Nanobody substitutions against a bacterial sigma-70 region 2 protein

The target is a bacterial RNA polymerase sigma-70 region 2 domain-containing protein.

Target sequence: MKDKLNILVEKANLGDRKALELVIIEIKDLVFNLSLKMLLFPEDAKDATQEILIKVITHLSTFNNKSQFKSWVYSVATNYLLTQKGKRSKEFAMPFEDYADLIDLGQSNEVRYSKNEGELSLLEEEVKVSCTQGLLLCLNDLDRIVYILTDILEFNGVEGAKILKITAENYRQILSRSRKKIRSFLNNKCGLANPKNPCRCTRKIDFLIDQKIVNPKKLRFAKFSNRSIDLVHQISDLENSIAIYRSTPSFPAPQAILKEIKKTLNID

Starting nanobody, numbered sequentially rather than by an antibody scheme: EVKLVESGGGLVQPGGSLRLSCAASGSIFRLSQMGWYRQTPGKQRDLVADIYLFGVTNYGDSVKGRFTISRDNTKNTVYLQMNSLKPEDTAVYYCYGRRGYDNEYWGQGTQVTVSS

This is the structural model for those sequences.
């Protein structure tokens, strides 16, 4: 029995414009979610998503139908993301030591910005996602994407190695060192991972707003998922770095991206 | 321990341009909000422009559209490009930096004079 998505890809390769549009709709969110988790900043992720989708479309006929189409899309996406440098993500990237100093800045016991519990829950989620995803930029690109594929997106080592076109042994080695660096940092600095640490996401709200890292009127992450509010409260008791990252929502692509892709490729 | 050194001030005709530079030494420039204030004799310092860790900028109303702040983290330097200068822009321009809540740093100031 053929997969519905593989049928759409076959029709698109024969020139069916409606089928091609449906293929883009099926993959745009997974491409954007991967790009945002890799690059942190929505504008960089949007740019990467557009370029990746164009590559998928222009090379669609090279997909051999013997593998899962979405796995092939992840391969195209990861190859692009390993070579692409986002403007804002490049500026943000820093050594783990410097990021540790950033975490130590600006702790406060009382949130002055707002006393509204609903607004505070959204801001707490925004801080959590900003901080924990920002930590991934301390990893080099290969270590970062292996960590994202495995511990965040839940690919197993065989699947992840195929996506990256590297050996399963090499993948395991990269994953092991990436895990060590992230877990060590979180255990030493993050109150979600280790309650003995003084850092709490609520204690960072005022500072991150003051430093324009969080815009309370234009949230980058919390605006994408109602689920995020509930997970923030549940996560406060967790000590496991994997659970922290897996609580992060999936991020859908901006509404306009389909229209922009069709315009760029002249396929109305 | 942190030292901010301004340069690029001077005398310029109305309508002219200047570029101010502020080099930071000693501390972590990357983790500092940076900016420029100016002061005329007998008045308090006024915000000209500031720039945050990740490139967000803010400008005083009187300089919007004429001045541009930028930073180069590899050179530990913040810049102020001043175009379409007016006599009212005559002031001592001070570089400042802020790291966290409690660590503010100020330069010694550089004179900008706009006169025909």
């Amino acid at each position: 029995m053929k997969d519905k998505l593989n049928i759409l890809v076959e029709k698109a390769n024969l020139g069916d414009r409606k089928a091609l549009e449906l293929v883009i709709i099926e993959i745009k969110d997974l491409v954007f979610n991967l790009s945002l988790k890799m690059l942190l900043f929505p504008e960089d992720a949007k740019d990467a998503t557009q370029e990746i989708l164009i590559k998928v479309i222009t090379h669609l006929s090279t997909f051999n139908n013997k593998s899962q189409f979405k796995s092939w899309v992840y391969s195209v996406a990861t190859n692009y993301l390993l070579t692409q440098k986002g403007k804002r993500s490049k500026e943000f990237a820093m050594p783990f030591e410097d990021y540790a100093d950033l975490i130590d800045l600006g702790q406060s016991n009382e949130v002055r910005y707002s006393k509204n519990e609903g607004e505070l829950s959204l801001l707490e989620e925004e801080v959590k996602v900003s901080c924990t995803q920002g930590l991934l930029l301390c990893l080099n690109d290969l270590d970062r994407i292996v960590y994202i594929l495995t511990d965040i997106l839940e690919f197993n080592g065989v699947e992840g190695a195929k996506i990256l076109k590297i050996t399963a042994e090499n993948y395991r080695q990269i994953l092991s060192r990436s895990r060590k660096k992230i877990r060590s940092f979180l255990n030493n600095k993050c109150g979600l991972a280790n309650p003995k640490n003084p850092c709490r996401c609520t204690r960072k709200i005022d500072f991150l707003i003051d430093q324009k890292i969080v815009n309370p009127k234009k949230l980058r992450f919390a605006k994408f998922s109602n689920r995020s509010i509930d997970l923030v409260h549940q996560i406060s008791d967790l000590e496991n770095s994997i659970a922290i990252y897996r609580s992060t929502p999936s991020f859908p692509a901006p509404q306009a991206i389909l229209k922009e892709i069709k315009k760029t490729l002249n396929i109305d | 321990e942190v030292k901010l050194v301004e340069s690029g001030g001077g005398l310029v005709q109305p309508g002219g341009s200047l570029r101010l530079s502020c080099a930071a030494s000693g501390s972590i420039f990357r983790l500092s909000q940076m900016g420029w204030y100016r002061q005329t004799p007998g008045k308090q310092r006024d915000l000209v422009a500031d720039i945050y860790l990740f490139g967000v900028t803010n400008y005083g109303d009187s300089v919007k559209g004429r001045f541009t702040i930028s930073r180069d983290n590899t050179k530990n330097t913040v810049y102020l490009q001043m175009n379409s200068l007016k006599p009212e822009d005559t002031a001592v321009y001070y570089c400042y930096g802020r790291r966290g809540y409690d660590n503010e740093y100020w330069g010694q100031g550089t004179q900008v004079t706009v006169s025909s």

Every structure and binding outcome here is a computed prediction, with no affinity measurement behind it.

1. Problem: Would Arg30 to Lys, Phe54 to Leu, Asn58 to Asp and Arg99 to Tyr strengthen the binder's grip? Solution: Yes, predicted binding strengthens, and this becomes the running best. In CDR2, Leu54 keeps phenylalanine's contacts with target Phe92 and Ile213 and adds Phe41, suggesting that a branched side chain suits this hydrophobic patch. Tyr99 in CDR3 rests on target Leu105, as arginine did, but without a charge. In CDR1, Lys30 gives up a hydrogen bond to target Ala93's backbone, while binder Leu31 takes over its contact with Met94. Asp58 only grazes target Lys212. No single substitution can claim the gain.

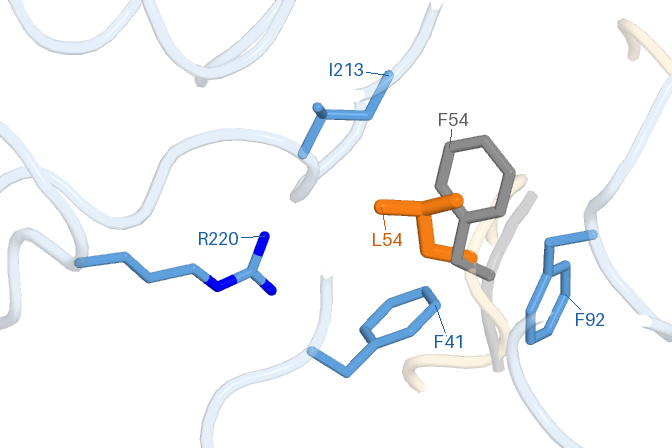
Phe54 to Leu beside target Phe41, Phe92 and Ile213, with the old side chain gray, the new one orange and target residues blue. Throughout, dashed lines are the polar contacts of just the one model drawn; a bond that most other predictions lack is treated as absent in the text.

2. Problem: Is binding lost with Tyr52 to Asn, Leu53 to Trp, Leu54 to Phe and Tyr101 to Asn? Solution: Yes, predicted binding falls steeply. Trp53 reaches target Phe92, Met94 and Leu102, and Phe54 adds Arg88 and Glu91. However, Asn52 trades packing against target Gln211 and Lys212 for a hydrogen bond to Gln211's backbone, and Asn101 loses hold of Phe207. The added bulk may not repay the loss of the tyrosines.

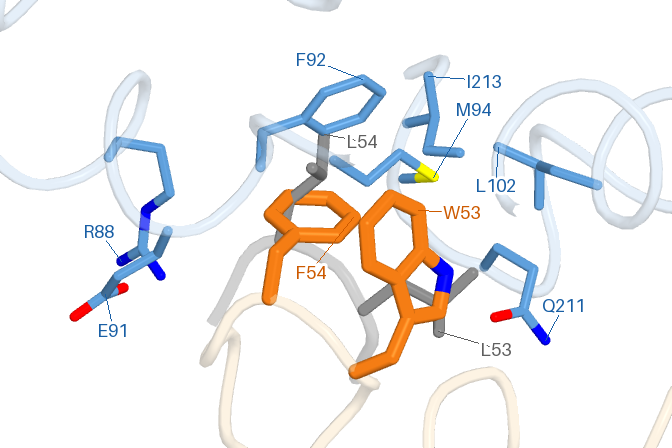
Leu54 to Phe and Leu53 to Trp near target Arg88, Glu91, Phe92, Met94 and Leu102.

3. Problem: Up, down or flat: binding after Leu54 to His, Asp58 to Phe, Gly100 to Ser and Tyr101 to Asn? Solution: Far down in the prediction, with no reliable placement of the binder. The new contacts are therefore unknown. Putting polar residues where Leu54 met target Phe92 and Tyr101 met Phe207 is a plausible cost.

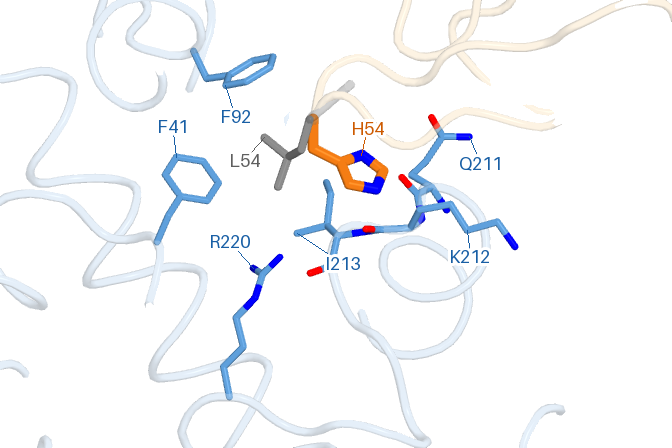
Leu54 to His, laid onto the earlier design's pose, near target Phe41, Phe92 and Ile213.

4. Problem: True or false: Leu54 to Pro, Val56 to Ile, Arg98 to Lys and Tyr101 to Leu weaken the binder. Solution: False; predicted binding barely shifts, and the running best stays. Lys98 preserves the salt bridge to target Asp210, and Ile56 still leans on Lys212. Pro54 loses target Phe92 but keeps Phe41 and Ile213. Leu101 drops the hydrogen bond to target Phe207's backbone, yet keeps its packing and adds Asp206 and Asp210. Preserving charge and hydrophobic character may be enough here.

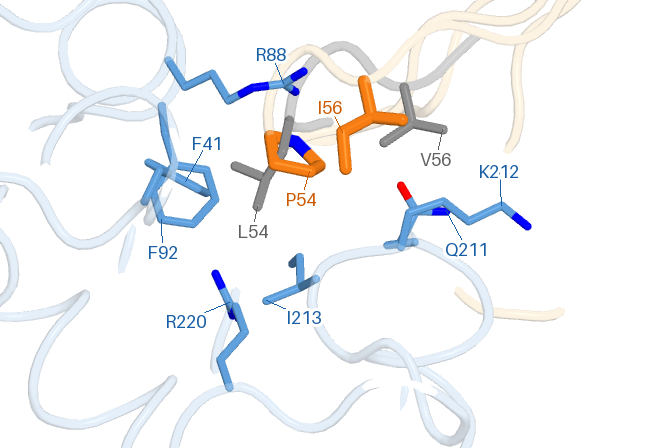
Leu54 to Pro and Val56 to Ile beside target Phe41, Phe92, Lys212 and Ile213.

5. Problem: Would Leu31 to Val, Tyr52 to His, Tyr99 to Phe and Tyr101 to Ile tighten the grip? Solution: No, the predicted grip is far weaker, and the model cannot settle on a pose. Each substitution shrinks a contacting side chain, including Leu31 against target Met94, Asp101 and Leu102. Small losses may add up, but the cause cannot be traced.

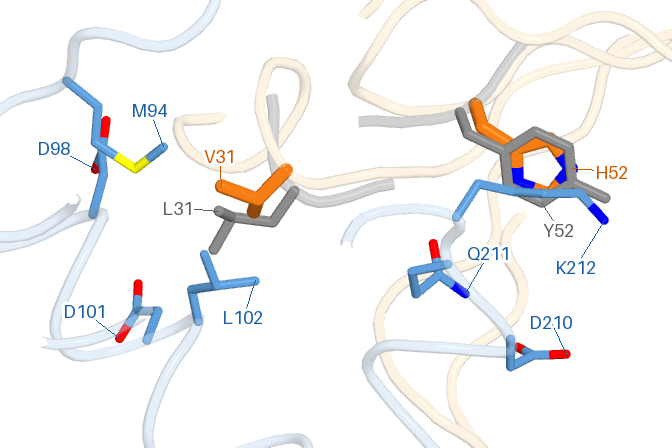
Leu31 to Val and Tyr52 to His near target Met94, Leu102, Gln211 and Lys212.

6. Problem: Does binding suffer with Lys30 to Thr, Gln33 to Arg, Leu54 to Phe and Tyr101 to Val? Solution: Yes, computed binding drops sharply. The binder shifts, and Phe54 leaves target Phe41 while picking up Met94, Leu102 and Gln211. Binder Leu31 loses that same methionine and leucine, so Phe54 may be displacing it. Arg33 forfeits the hydrogen bond to target Gln211, while Thr30 and Val101 merely brush the surface.

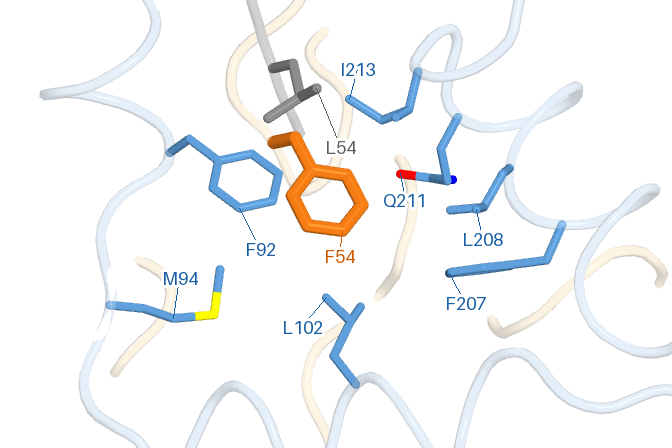
Leu54 to Phe among target Phe92, Met94, Leu102, Gln211 and Ile213.

7. Problem: Up, down or flat: binding after Gln33 to Ile? Solution: Up, by prediction, and Ile33 joins the running best. This CDR1 position now packs against target Gln211 instead of hydrogen bonding to it. Elsewhere, binder Leu53 reaches target Leu102, Tyr101 reaches Asp210, and Asp58 forms a salt bridge with Lys212. As the only substitution, Ile33 earns the credit, perhaps because a compact nonpolar side chain seats the loops better and has no amide to strip of water.

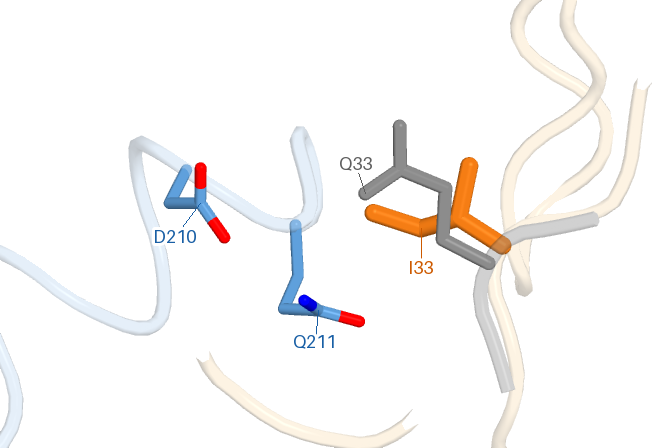
Gln33 to Ile next to target Asp210 and Gln211.

8. Problem: True or false: Leu53 to Pro and Tyr101 to Arg make a weaker binder. Solution: False, it is predicted to be stronger, and both substitutions are carried forward. Locally this is surprising: Arg101 abandons tyrosine's contacts with target Gly106, Phe207 and Asp210 and sits near the like-charged Arg112. But the whole pose moves. Pro53 meets target Ile213 instead of Leu102, and binder Ser27 gains packing on Met94 and a hydrogen bond to Asp98. Binder Leu31 leaves target Met94 and Asp101, now lying against Phe92, Leu102 and Ile213. The gain probably comes from this reseating, though neither substitution is tested alone.

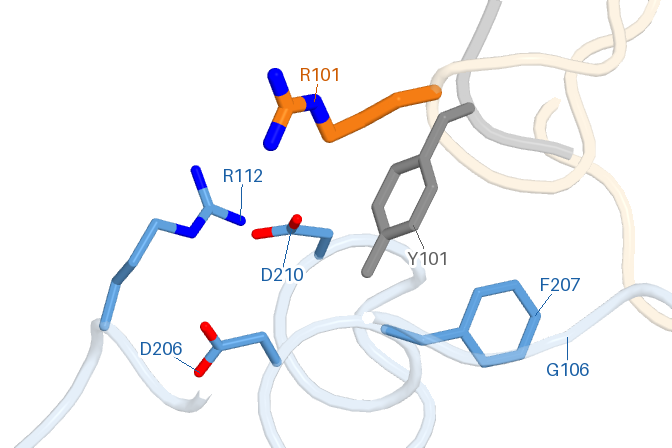
Tyr101 to Arg near target Gly106, Arg112, Phe207 and Asp210.

9. Problem: Would Pro53 to His and Gly100 to Ala improve the hold? Solution: No, the predicted hold weakens greatly. His53 still touches target Ile213, but Ala100 loses glycine's backbone hydrogen bond to Gln211. CDR1 also loosens: Ser27 leaves target Met94, Ile28 leaves Leu102, and Lys30 loses its bond to Glu91's backbone. Proline's rigidity and glycine's freedom may both help shape the loops for this pose.

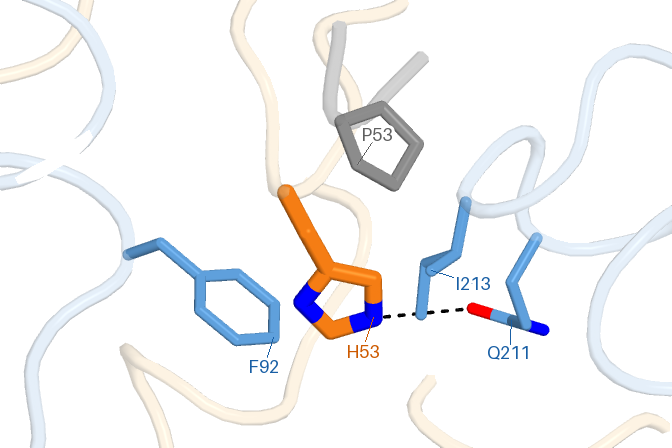
Pro53 to His beside target Phe92, Gln211 and Ile213.

10. Problem: Is binding lost with Lys30 to Asn? Solution: Yes, predicted binding declines. Asn30 keeps the hydrogen bond to target Glu91's backbone and the contact with Phe92, but no longer reaches Met94. Lysine's long carbon chain seems useful here, although its lost charge could also matter.

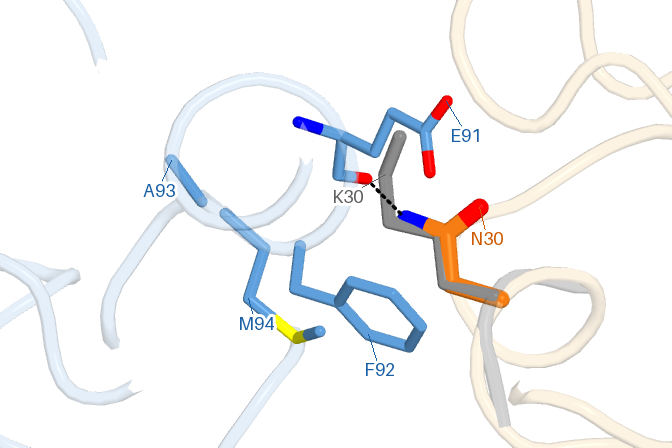
Lys30 to Asn near target Glu91, Phe92 and Met94.

11. Problem: Up, down or flat: binding after Leu31 to Ile and Tyr99 to Gln? Solution: Down, as modelled. Ile31 exchanges target Phe92 for Phe207 while keeping Leu102 and Ile213. Gln99 retains target Leu105 and Phe207, but loses Gly106 and both the packing and the backbone hydrogen bond at Leu102. A broad ring probably covers this surface better, though either substitution could contribute.

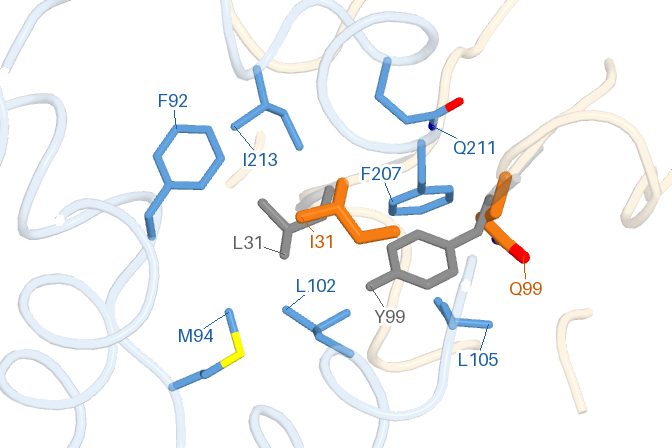
Leu31 to Ile and Tyr99 to Gln among target Phe92, Leu102, Leu105 and Phe207.

12. Problem: True or false: Tyr52 to Phe, Pro53 to Ile, Asp58 to Asn and Arg101 to Tyr weaken the binder. Solution: True, it is predicted to be weaker. Phe52 keeps tyrosine's contacts, Ile53 adds target Leu102, and Asn58 skims Lys212. Tyr101 recovers target Gly106, Phe207 and Asp210, and binder Arg98 regains its salt bridge. Yet the pose shifts, and binder Ser27 lets go of target Met94 and Asp98. Attractive local contacts apparently do not make up for leaving the newer pose.

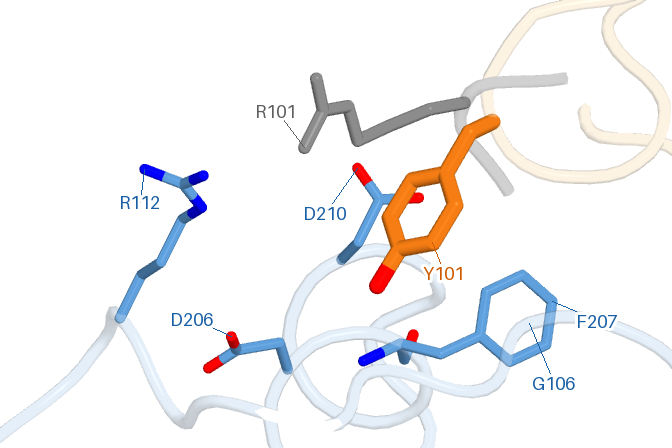
Arg101 to Tyr near target Gly106, Arg112, Phe207 and Asp210.

13. Problem: Would Leu31 to Tyr and Gly100 to Thr strengthen the grip? Solution: No, predicted binding is much weaker. Tyr31 adds target Met94 and Thr100 touches Phe207, but both positions lose their backbone hydrogen bonds to Gln211. Binder Tyr99 picks up such a bond while slipping off target Gly106. The larger side chains may crowd the close approach to Gln211.

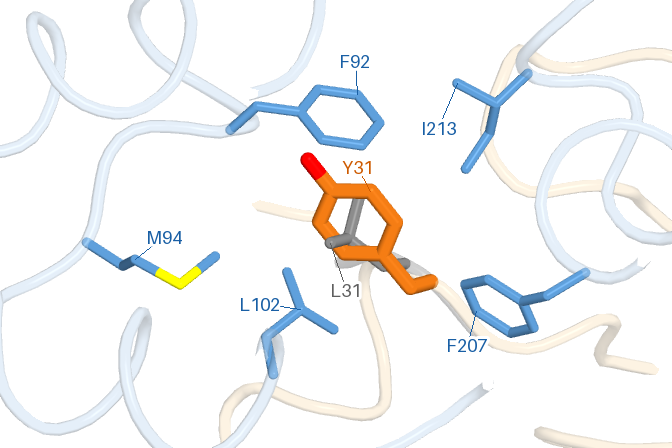
Leu31 to Tyr among target Phe92, Met94, Leu102 and Ile213.

14. Problem: Does binding suffer with Pro53 to Leu and Val56 to Ile? Solution: Yes, the computed loss is large. Leu53 swaps target Ile213 for Phe92 and Leu102, and the binder shifts. Its Ser27 loses target Met94 and Asp98, although Lys30 gains a salt bridge to the latter. Ile56 simply keeps target Lys212 and was tolerated in round 4, so losing proline is the likelier cause.

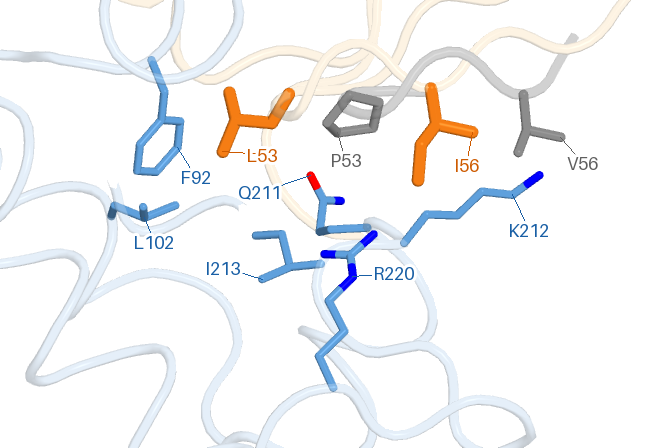
Pro53 to Leu and Val56 to Ile near target Phe92, Leu102, Lys212 and Ile213.

15. Problem: Up, down or flat: binding after Val56 to Ala? Solution: Flat in the prediction, so the running best keeps valine. Ala56 scarcely reaches target Lys212, suggesting that valine's packing against this flexible side chain contributes little.

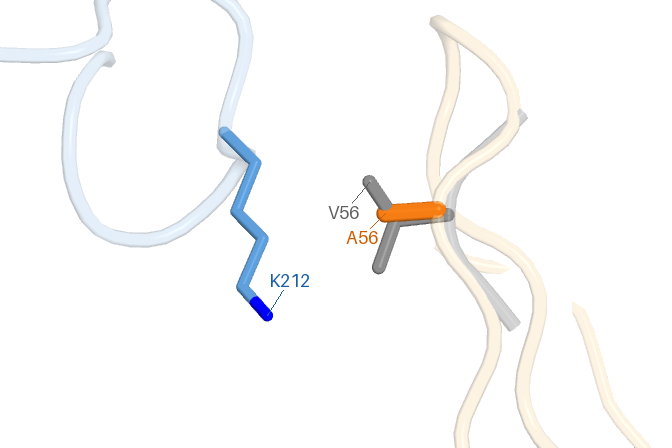
Val56 to Ala beside target Lys212.

16. Problem: True or false: Tyr52 to Asp, Leu54 to Val, Gly100 to Asn and Asn103 to Phe weaken the binder. Solution: True, it is predicted to be far weaker, with no trustworthy pose. The substitutions remove the ring against target Gln211 and Lys212, shorten the side chain against Phe92 and Ile213, and replace the glycine bonded to Gln211. Asn103 had only brushed target Leu105. Individual blame cannot be assigned.

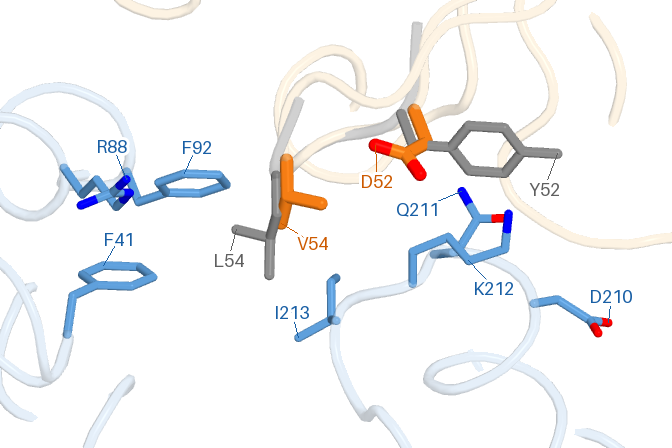
Leu54 to Val and Tyr52 to Asp near target Phe92, Gln211, Lys212 and Ile213.

The best design overall comes from round 8 and carries Lys30, Ile33, Pro53, Leu54, Asp58, Tyr99 and Arg101. It is predicted to bind far better than the start, with a confidently modelled interface.

Final sequence: EVKLVESGGGLVQPGGSLRLSCAASGSIFKLSIMGWYRQTPGKQRDLVADIYPLGVTDYGDSVKGRFTISRDNTKNTVYLQMNSLKPEDTAVYYCYGRYGRDNEYWGQGTQVTVSS

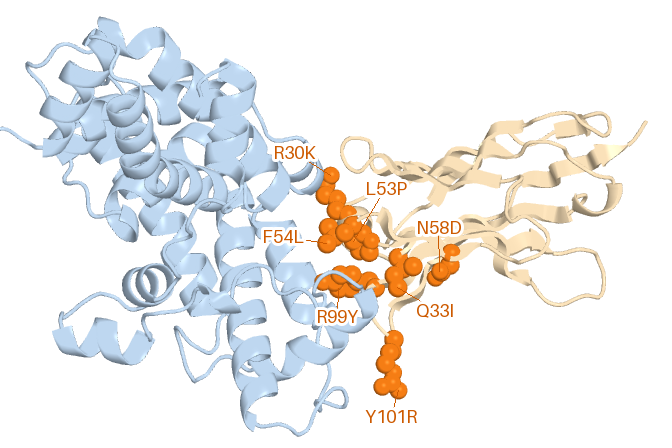
The final complex, with the target pale blue, the binder pale orange and side chains that differ from the start as orange spheres.

The predictions favor nonpolar cover for target Phe92, Met94, Leu102 and Ile213, supplied by binder Ile28, Leu31, Pro53, Leu54 and the long chain of Lys30, with Ser27 bonding to target Asp98. They favor an aromatic Tyr99 across target Leu102, Leu105 and Phe207. At target Gln211, they favor packing from binder Ile33 and Tyr52, with backbone hydrogen bonds from Leu31, Arg98 and Gly100. Binder position 56 tolerates a smaller side chain, and Arg101 has no demonstrated merit of its own.

The predictions disfavor shortening Lys30. Every variant replacing Tyr52, Pro53 or Gly100, or putting an aromatic ring back at 54, also fares worse, though always alongside other substitutions. Above all, they favor preserving the pose that holds CDR1 against target Met94 and Asp98 over adding bulk for extra contacts.